The binder covers a stretch of strands and loops near the N-terminus of a pectinesterase family protein, along with a patch of short helices and loops near its C-terminus. This surface offers exposed backbone for strand pairing, several hydrophobic side chains and scattered charges.

Target sequence: MRGSVDFVFGNATAVIDKSTLHMLPWPGGTILAPNTDYRKKYGILITHSSINSTALSRTMYFGRPWHNSPEAHPQAVIRETLVSGAVDASQPWTNMTPDYPRSWARFKEYKNTGGGAGFGANAPKLTDAEAADFTAAKYLAGSDGWNPTKDNALGSID

Starting minibinder, 65 residues: MTIKEALEKAGATDVSVKYHKEDKNRIAISFKDNGKQYNIYIKDEDGNPLFHKLEKDPIDLSGDQ

Co-folded model of the target and the binder:
Amino acid sequence: MRGSVDFVFGNATAVIDKSTLHMLPWPGGTILAPNTDYRKKYGILITHSSINSTALSRTMYFGRPWHNSPEAHPQAVIRETLVSGAVDASQPWTNMTPDYPRSWARFKEYKNTGGGAGFGANAPKLTDAEAADFTAAKYLAGSDGWNPTKDNALGSID
Amino acid sequence: MTIKEALEKAGATDVSVKYHKEDKNRIAISFKDNGKQYNIYIKDEDGNPLFHKLEKDPIDLSGDQ
């Protein structure tokens, strides 16, 4: 999965698991632009993955909040993922517009590694307690406990 | 255009798209792109899409087109 600007976007609840996301070099580039409905706890999760790039250090971002409807209050978590230093670790999320800044969105990290793993006040983190609620299993379960990530081959889900 | 056809057009290989037997809004997608593995799971109880944009043309990963 590769792209340069907002290349994973939408309101679906989705998990990207054990994947390699490649950021094509583009200054100010982003992976995610979710428009998650404010009524949904879960938007986009990237988990146990790798984010790589050949871009210059600190030139790219995890994402920005897409506000295309009154209901949009974007949510995303990137957790337990190896992150290239191409991501600006001091501010890994960016604004969509002045009216829809990164701080308005529901964006968090948890236990990321690598040169782009967020630090400081501009890189909000889940607490350990919160992280128990923002797992692939919790994103996908719904009312029936659907847990397809236990079999990352996809062919065993029946 | 199906999800598989759209991904293959964008250059993905080894594309597998599987729907939950009882709920067609739950989708498990795997593919390779440039030799790298991708695993994407979508649970869209409200019928909302997830798009993957490769350069200029978005791909709707949440259902056949």
């Amino acid at each position: 999965m590769r792209g340069s600007v907002d290349f994973v976007f939408g309101n679906a609840t989705a998990v990207i698991d054990k994947s390699t996301l490649h950021m094509l070099p583009w200054p100010g580039g982003t992976i995610l632009a979710p428009n998650t409905d404010y009524r949904k706890k879960y938007g986009i999760l990237i988990t146990h993955s790798s984010i790589n790039s050949t871009a210059l250090s600190r030139t790219m971002y995890f994402g920005r909040p897409w506000h295309n409807s009154p209901e949009a209050h974007p949510q995303a978590v990137i957790r337990e993922t190896l992150v290239s230093g191409a991501v600006d670790a001091s501010q890994p999320w960016t604004n969509m517009t002045p009216d829809y800044p990164r701080s308005w969105a529901r964006f968090k990290e948890y236990k990321n590694t690598g040169g782009g793993a967020g630090f400081g006040a501009n890189a909000p983190k889940l607490t350990d307690a919160e992280a128990a609620d923002f797992t692939a299993a919790k994103y996908l379960a719904g009312s029936d406990g659907w847990n397809p990530t236990k079999d990352n081959a996809l062919g065993s889900i029946d | 255009m199906t999800i598989k056809e759209a991904l293959e057009k964008a250059g993905a290989t080894d594309v597998s798209v599987k729907y939950h037997k009882e709920d067609k809004n739950r989708i498990a997608i795997s593919f390779k792109d440039n030799g790298k593995q991708y695993n994407i799971y979508i649970k869209d109880e409200d019928g909302n899409p997830l798009f993957h944009k490769l350069e200029k043309d978005p791909i709707d990963l949440s259902g056949d087109q």

The binder's third strand and the loop after it run along target T13 to T20, while its fourth strand pairs with target F7 and F9. All structures and outcomes here are computed, and none has been tested by experiment. Each design adds substitutions to the best binder so far, called the template.

## Design 1: H52T

I'd call H52T a big winner for predicted binding. On the fourth strand, threonine keeps histidine's hydrogen bond to the target F7 backbone but no longer touches target M1. Binder Y38 now reaches target F7 and L21, so the smaller, strand-friendly side chain may let its neighbours settle. This becomes the template.

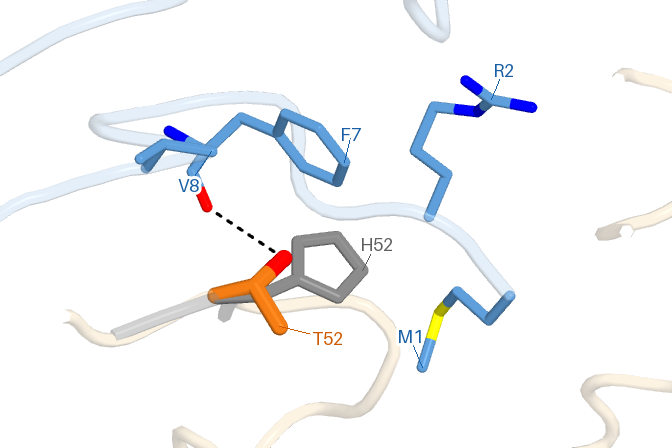
H52T is shown with the old side chain gray, the new one orange, and target M1, R2, F7 and V8 blue. These views use one predicted model apiece and draw its polar contacts as dashes; some don't hold up in repeat predictions, and the text doesn't count them.

## Design 2: K18I, R26L, N39W

Predicted binding for K18I, R26L and N39W falls far below the template's. The variant cannot be placed reliably, leaving only the old contacts as clues. Leucine cannot reproduce binder R26's salt bridge to target D144, and tryptophan probably disrupts binder N39's side-chain hydrogen bonds to the target backbone. Binder K18 had rested on target L154.

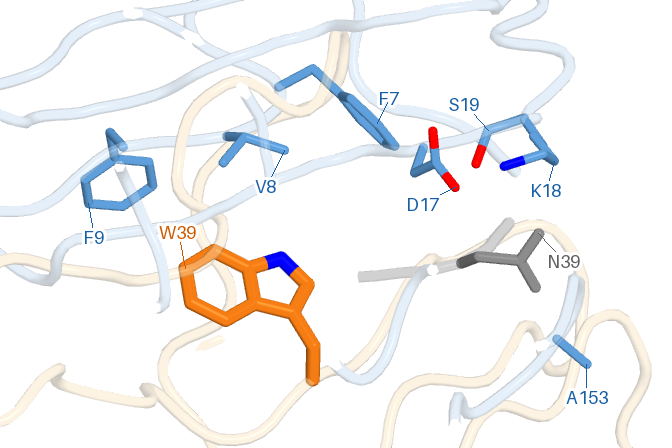
N39W is laid onto the earlier design's pose, near target D17, K18 and S19.

## Design 3: L50F

Introducing L50F lowers predicted affinity. The fourth-strand leucine sits among target V8, A12, A14 and I44. Phenylalanine also reaches target F9 and G10, but binder P49 loses its backbone hydrogen bond to target A12. The larger ring may push the paired backbones apart.

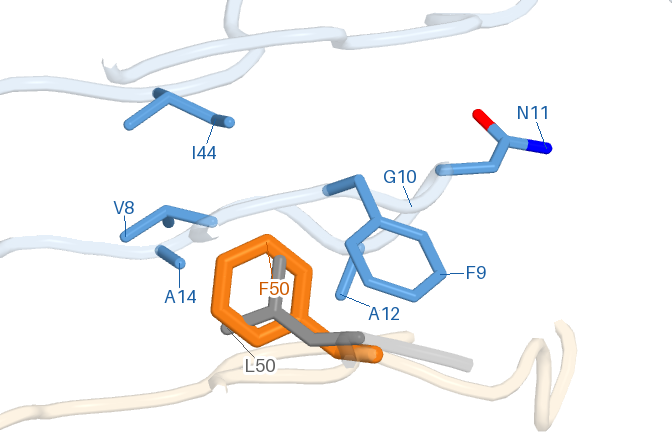
L50F is shown among target V8, F9, A12, A14 and I44.

## Design 4: N48E, F51I

After N48E and F51I, the binder is expected to bind far more loosely. Its loop residue 48 still touches target N11, and its strand residue 51 still pairs with and leans on target F9. Elsewhere, binder D44 loses a salt bridge to target K40. The local contacts don't explain so large a drop.

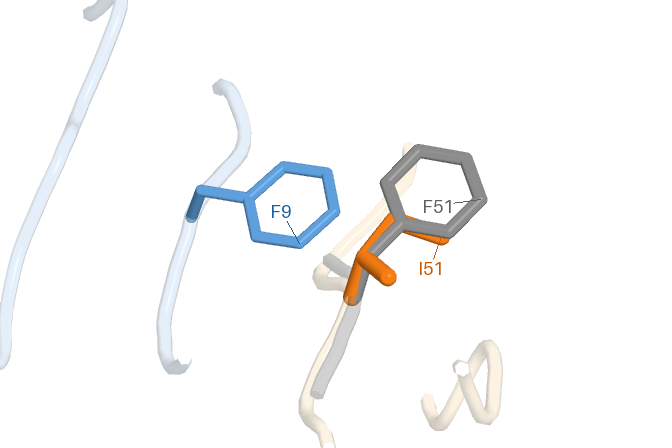
F51I is shown beside target F9.

## Design 5: Y41V, I42F

Status of Y41V with I42F: predicted affinity is greatly diminished. Binder Y41, on the third strand, spans target V15, D17, L140, P148, T149 and L154. Valine keeps the backbone pairing but reaches only target L140, W146 and P148. The lost coverage probably outweighs binder F42's firmer contact with target A14, though either substitution could be responsible.

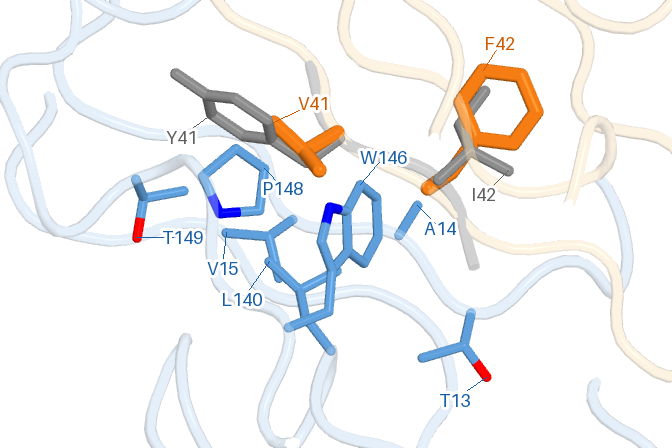
Y41V and I42F are shown with target A14, V15, L140, W146 and P148.

## Design 6: K36F, Y38I, P58Q

I'd call K36F, Y38I and P58Q a winning set for predicted binding. On the third strand, F36 keeps lysine's contacts with target T20 and H22 and adds R2, while I38 trades tyrosine's contacts with target F7, T20 and L21 for M1. Binder Q58 touches target F9, as proline did. Binder D33 and N34 also gain contacts at the target's N-terminus, which may explain the improvement. All three substitutions enter the template.

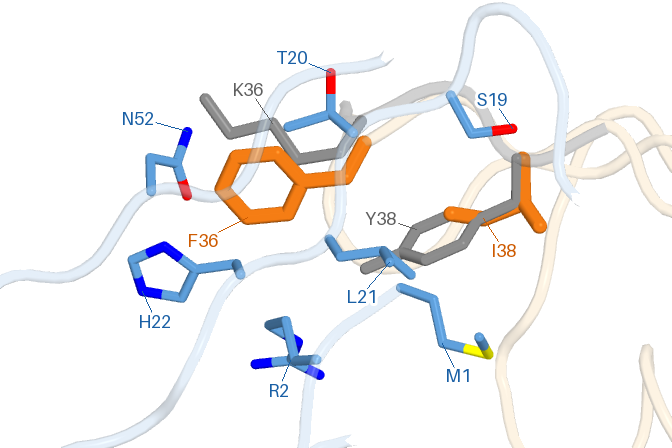
Y38I and K36F are shown with target M1, R2, T20, L21 and H22.

## Design 7: I27F, Y41F

The prediction places I27F with Y41F below the template. Binder residue 27, on the second strand, only grazes target W146 in either form, while F41 keeps tyrosine's contacts and adds target N152 and I157. Binder K43 loses target W146 and binder L50 loses target I44, so added bulk may disturb the fit indirectly.

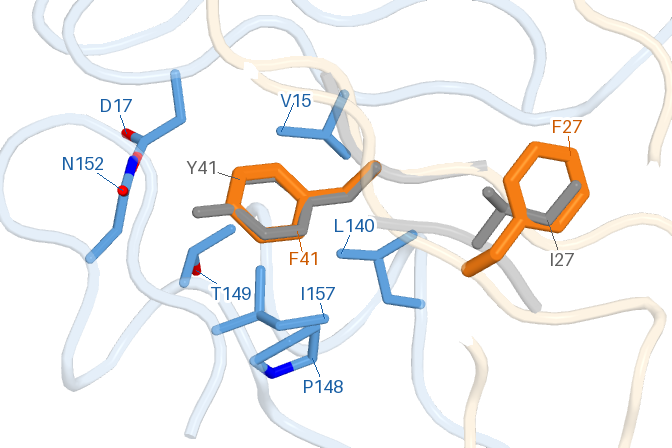
Y41F and I27F are shown with target V15, L140, P148, N152 and I157.

## Design 8: L50Y, F51I, K53M

Introducing L50Y, F51I and K53M decreases modelled affinity. Binder residue 50 leaves the hydrophobic cluster of target V8, A14 and I44 for F9, and binder residues 49 and 51 to 53 lose their hydrogen bonds to the target backbone. The fourth strand appears to peel away, perhaps partly because tyrosine's hydroxyl is costly to bury.

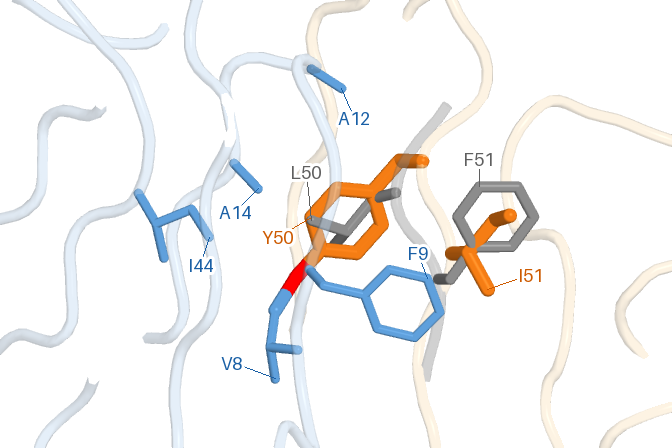
L50Y and F51I are shown with target V8, F9, A14 and I44.

## Design 9: I38M, N39I, D44N

After I38M, N39I and D44N, binding is predicted to loosen. Binder M38 exchanges target M1 for F7 and L21. Binder I39 keeps its backbone pairing but has no amide to bond with the backbone of target D17 and K18, and uncharged N44 loses the salt bridge to target K40. Either polar loss could matter.

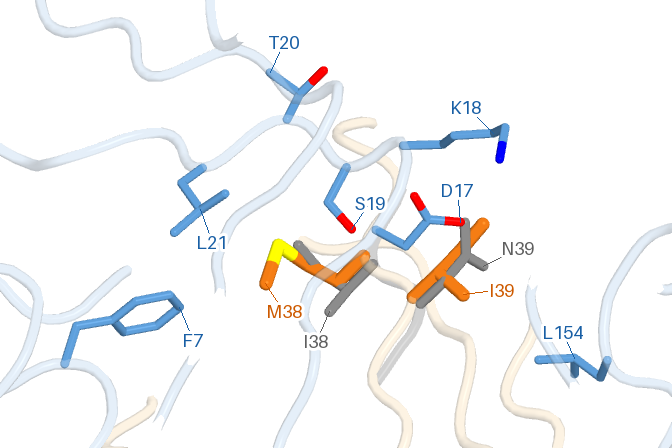
N39I and I38M are shown with target F7, D17, K18 and L21.

## Design 10: N48E

Status of N48E alone: predicted affinity is diminished. Both side chains touch target N11, but target K40 switches its salt bridge from binder D44 to D46. Another negative charge may rearrange this already acidic loop, and may have contributed to the drop in design 4.

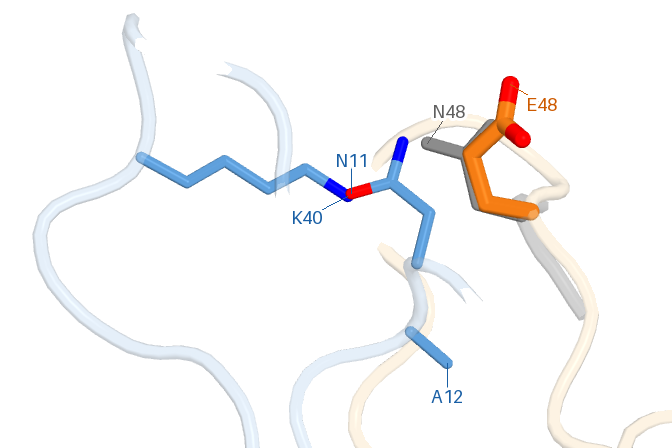
N48E is shown near target N11, A12 and K40.

## Design 11: D44Y, S62I

I'd call D44Y with S62I a heavy loser for predicted binding. Tyrosine preserves the loop's contact with target A12 but cannot form aspartate's salt bridge to target K40. Binder residue 62 has no consistent target partner before or after, making D44Y the likelier cause, though it is not isolated.

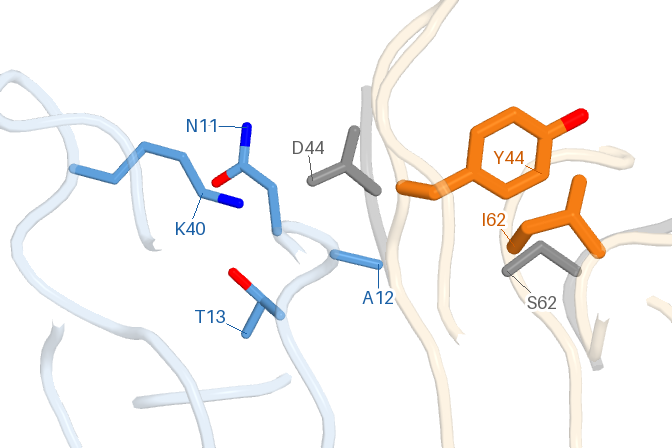
D44Y and S62I are shown with target N11, A12, T13 and K40.

## Design 12: I42L, P49D

Computed binding puts I42L with P49D below the template. Binder L42 meets target A14 more firmly, and D49 keeps proline's backbone bonds to target N11 and A12. However, binder K43 loses target W146 and binder D44 loses target K40. Replacing a rigid proline with another acid may unsettle the loop.

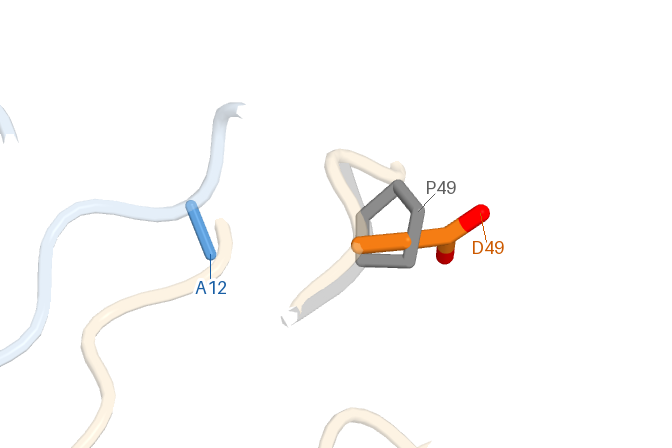
P49D is shown beside target A12.

## Design 13: L50F

Introducing L50F into the current template decreases predicted affinity. As in design 3, the ring adds target F9 and G10 to leucine's contacts, while binder P49 loses its backbone bond to target A12. The repeat suggests that a side chain can touch more and still fit less well.

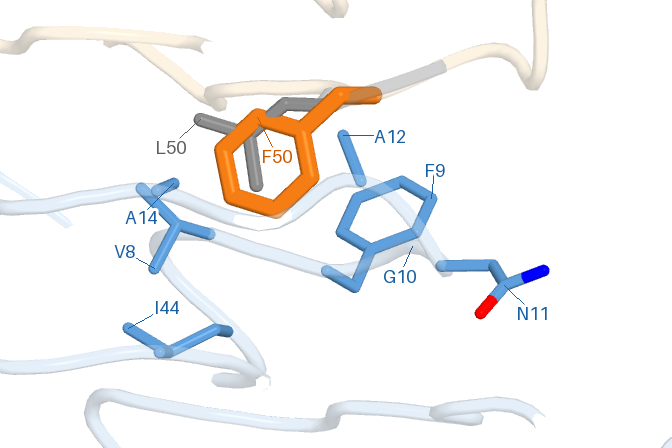
L50F is shown with target V8, F9, G10, A12 and I44.

## Design 14: H20N

After H20N, the binder is expected to bind much more weakly. Its loop histidine lies against target W146 and hydrogen-bonds to target D144. Asparagine keeps the first contact but loses the bond, probably because it is shorter. Binder K43, D44 and T52 also lose contacts, suggesting that this anchor steadies the wider interface.

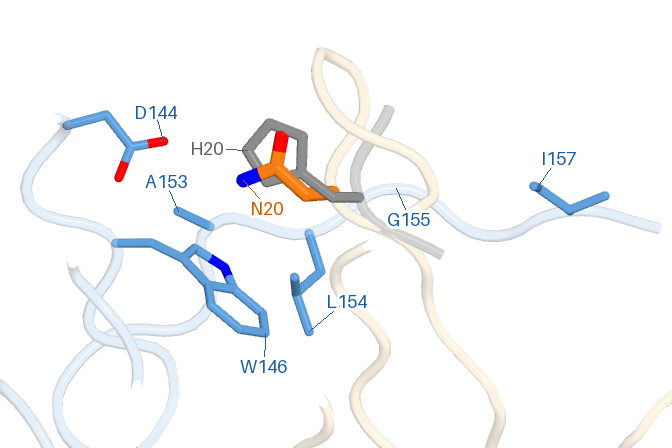
H20N is shown near target D144 and W146.

## Design 15: Y41F

Status of Y41F alone: predicted affinity is about the same, and the template stays. Phenylalanine keeps the backbone pairing with target V15 and the contacts with target D17, L140, P148 and T149. The hydroxyl seems dispensable, which points to I27F, alone or in combination, as the trouble in design 7.

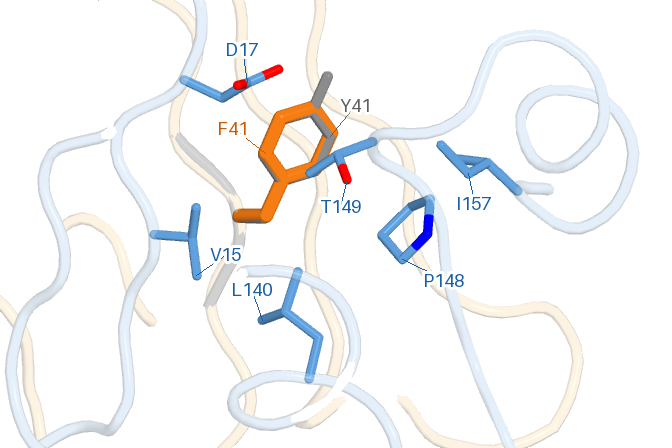
Y41F is shown among target V15, D17, L140, P148 and T149.

## Design 16: N48E, K53L

I'd call N48E with K53L a loser for predicted binding. Binder K53 lies along target D6, F7 and F9 and bonds to the backbone of target V5 and F7, whereas leucine touches only target M1. Binder E48 just brushes target N11. Since N48E is unfavorable alone, the share due to K53L is uncertain.

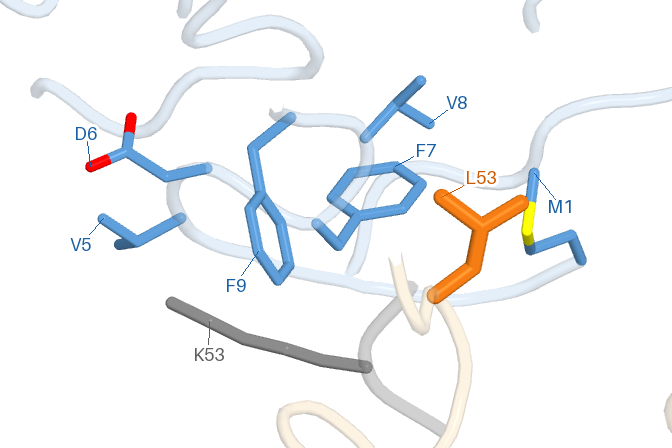
K53L is shown with target M1, V5, D6, F7 and F9.

## Design 17: N34S

The prediction ranks N34S below the template. The loop asparagine rests against target R2, while the shorter serine finds no lasting partner. The binder shifts, and its D33 and F36 also lose interactions with R2, suggesting that these neighbours hold the target's N-terminus together.

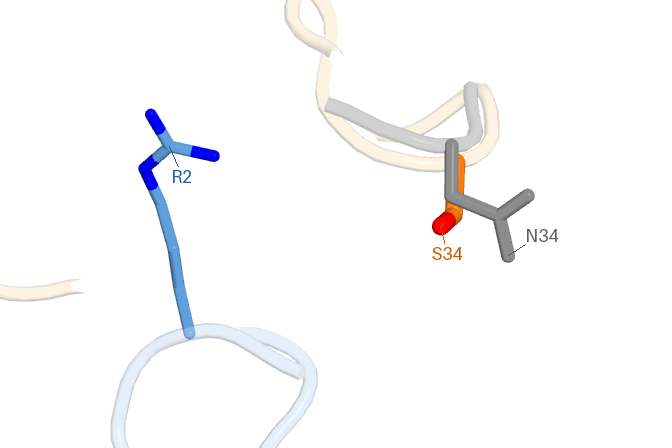
N34S is shown with target R2.

## Design 18: I38L, K43A

Introducing I38L and K43A increases predicted affinity. Binder residue 38 moves from target M1 to F7. Binder A43 keeps lysine's backbone bond to target T13 and its contacts with target L140 and W146, while binder E45 gains hydrogen bonds to target S143. A methyl group may suit this hydrophobic spot better than a long charged chain, but neither substitution is tested alone. Both enter the template.

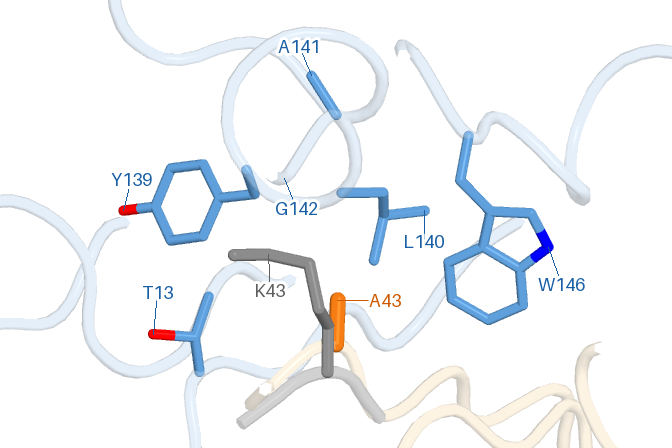
K43A is shown with target T13, L140 and W146.

## Design 19: K21R, L38F, E45Q

After K21R, L38F and E45Q, binding is predicted to be looser. Binder residue 21 stays at the fringe of the interface, and F38 trades target F7 for M1, I16 and L21. Binder Q45 touches target A12 but gives up glutamate's hydrogen bonds to target S143. That loss or the bulkier ring may be responsible.

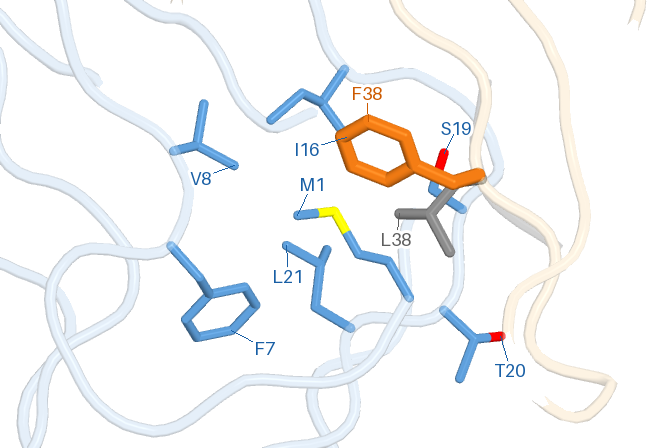
L38F is shown with target M1, F7, I16 and L21.

## What this target wants

The best binder is design 18, which carries K36F, Y38L, K43A, H52T and P58Q relative to the start and is predicted to bind far better.

Final sequence: MTIKEALEKAGATDVSVKYHKEDKNRIAISFKDNGFQLNIYIADEDGNPLFTKLEKDQIDLSGDQ

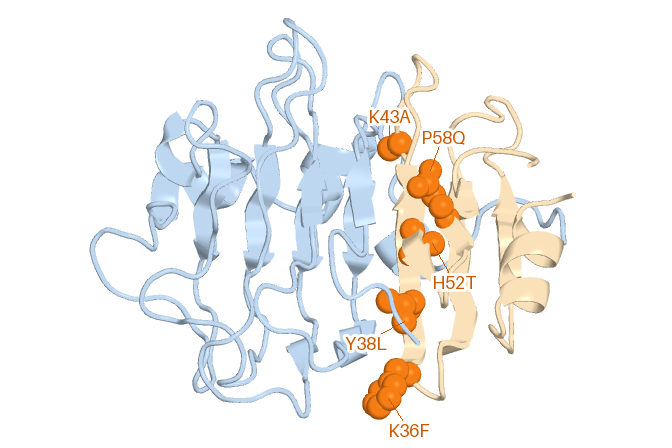
The final complex is shown with the target pale blue, the binder pale orange and the side chains that differ from the start as orange spheres.

The predictions favor a binder that keeps both stretches of backbone pairing: its residues 37, 39, 41 and 43 along target T13 to T20, and its residues 49, 51 and 53 along target F7 to A12.

Around that frame, they favor side chains of well-matched size: an aromatic ring at binder position 41 against target L140 and P148, leucine at 50 and threonine at 52. Binder F36, L38, A43 and Q58 are supported only as parts of combinations, and the case for keeping F51 and K53 is similarly indirect.

Among polar contacts, single substitutions support binder H20 beside target D144 and binder N34 beside target R2. Combined substitutions suggest also keeping binder N39's amide and the salt bridges from binder R26 and D44 to target D144 and K40, respectively.

The predictions argue against aromatic bulk at binder position 50 and probably 27, extra acidic residues at 48 and possibly 49, and shorter side chains at the polar anchors 20 and 34.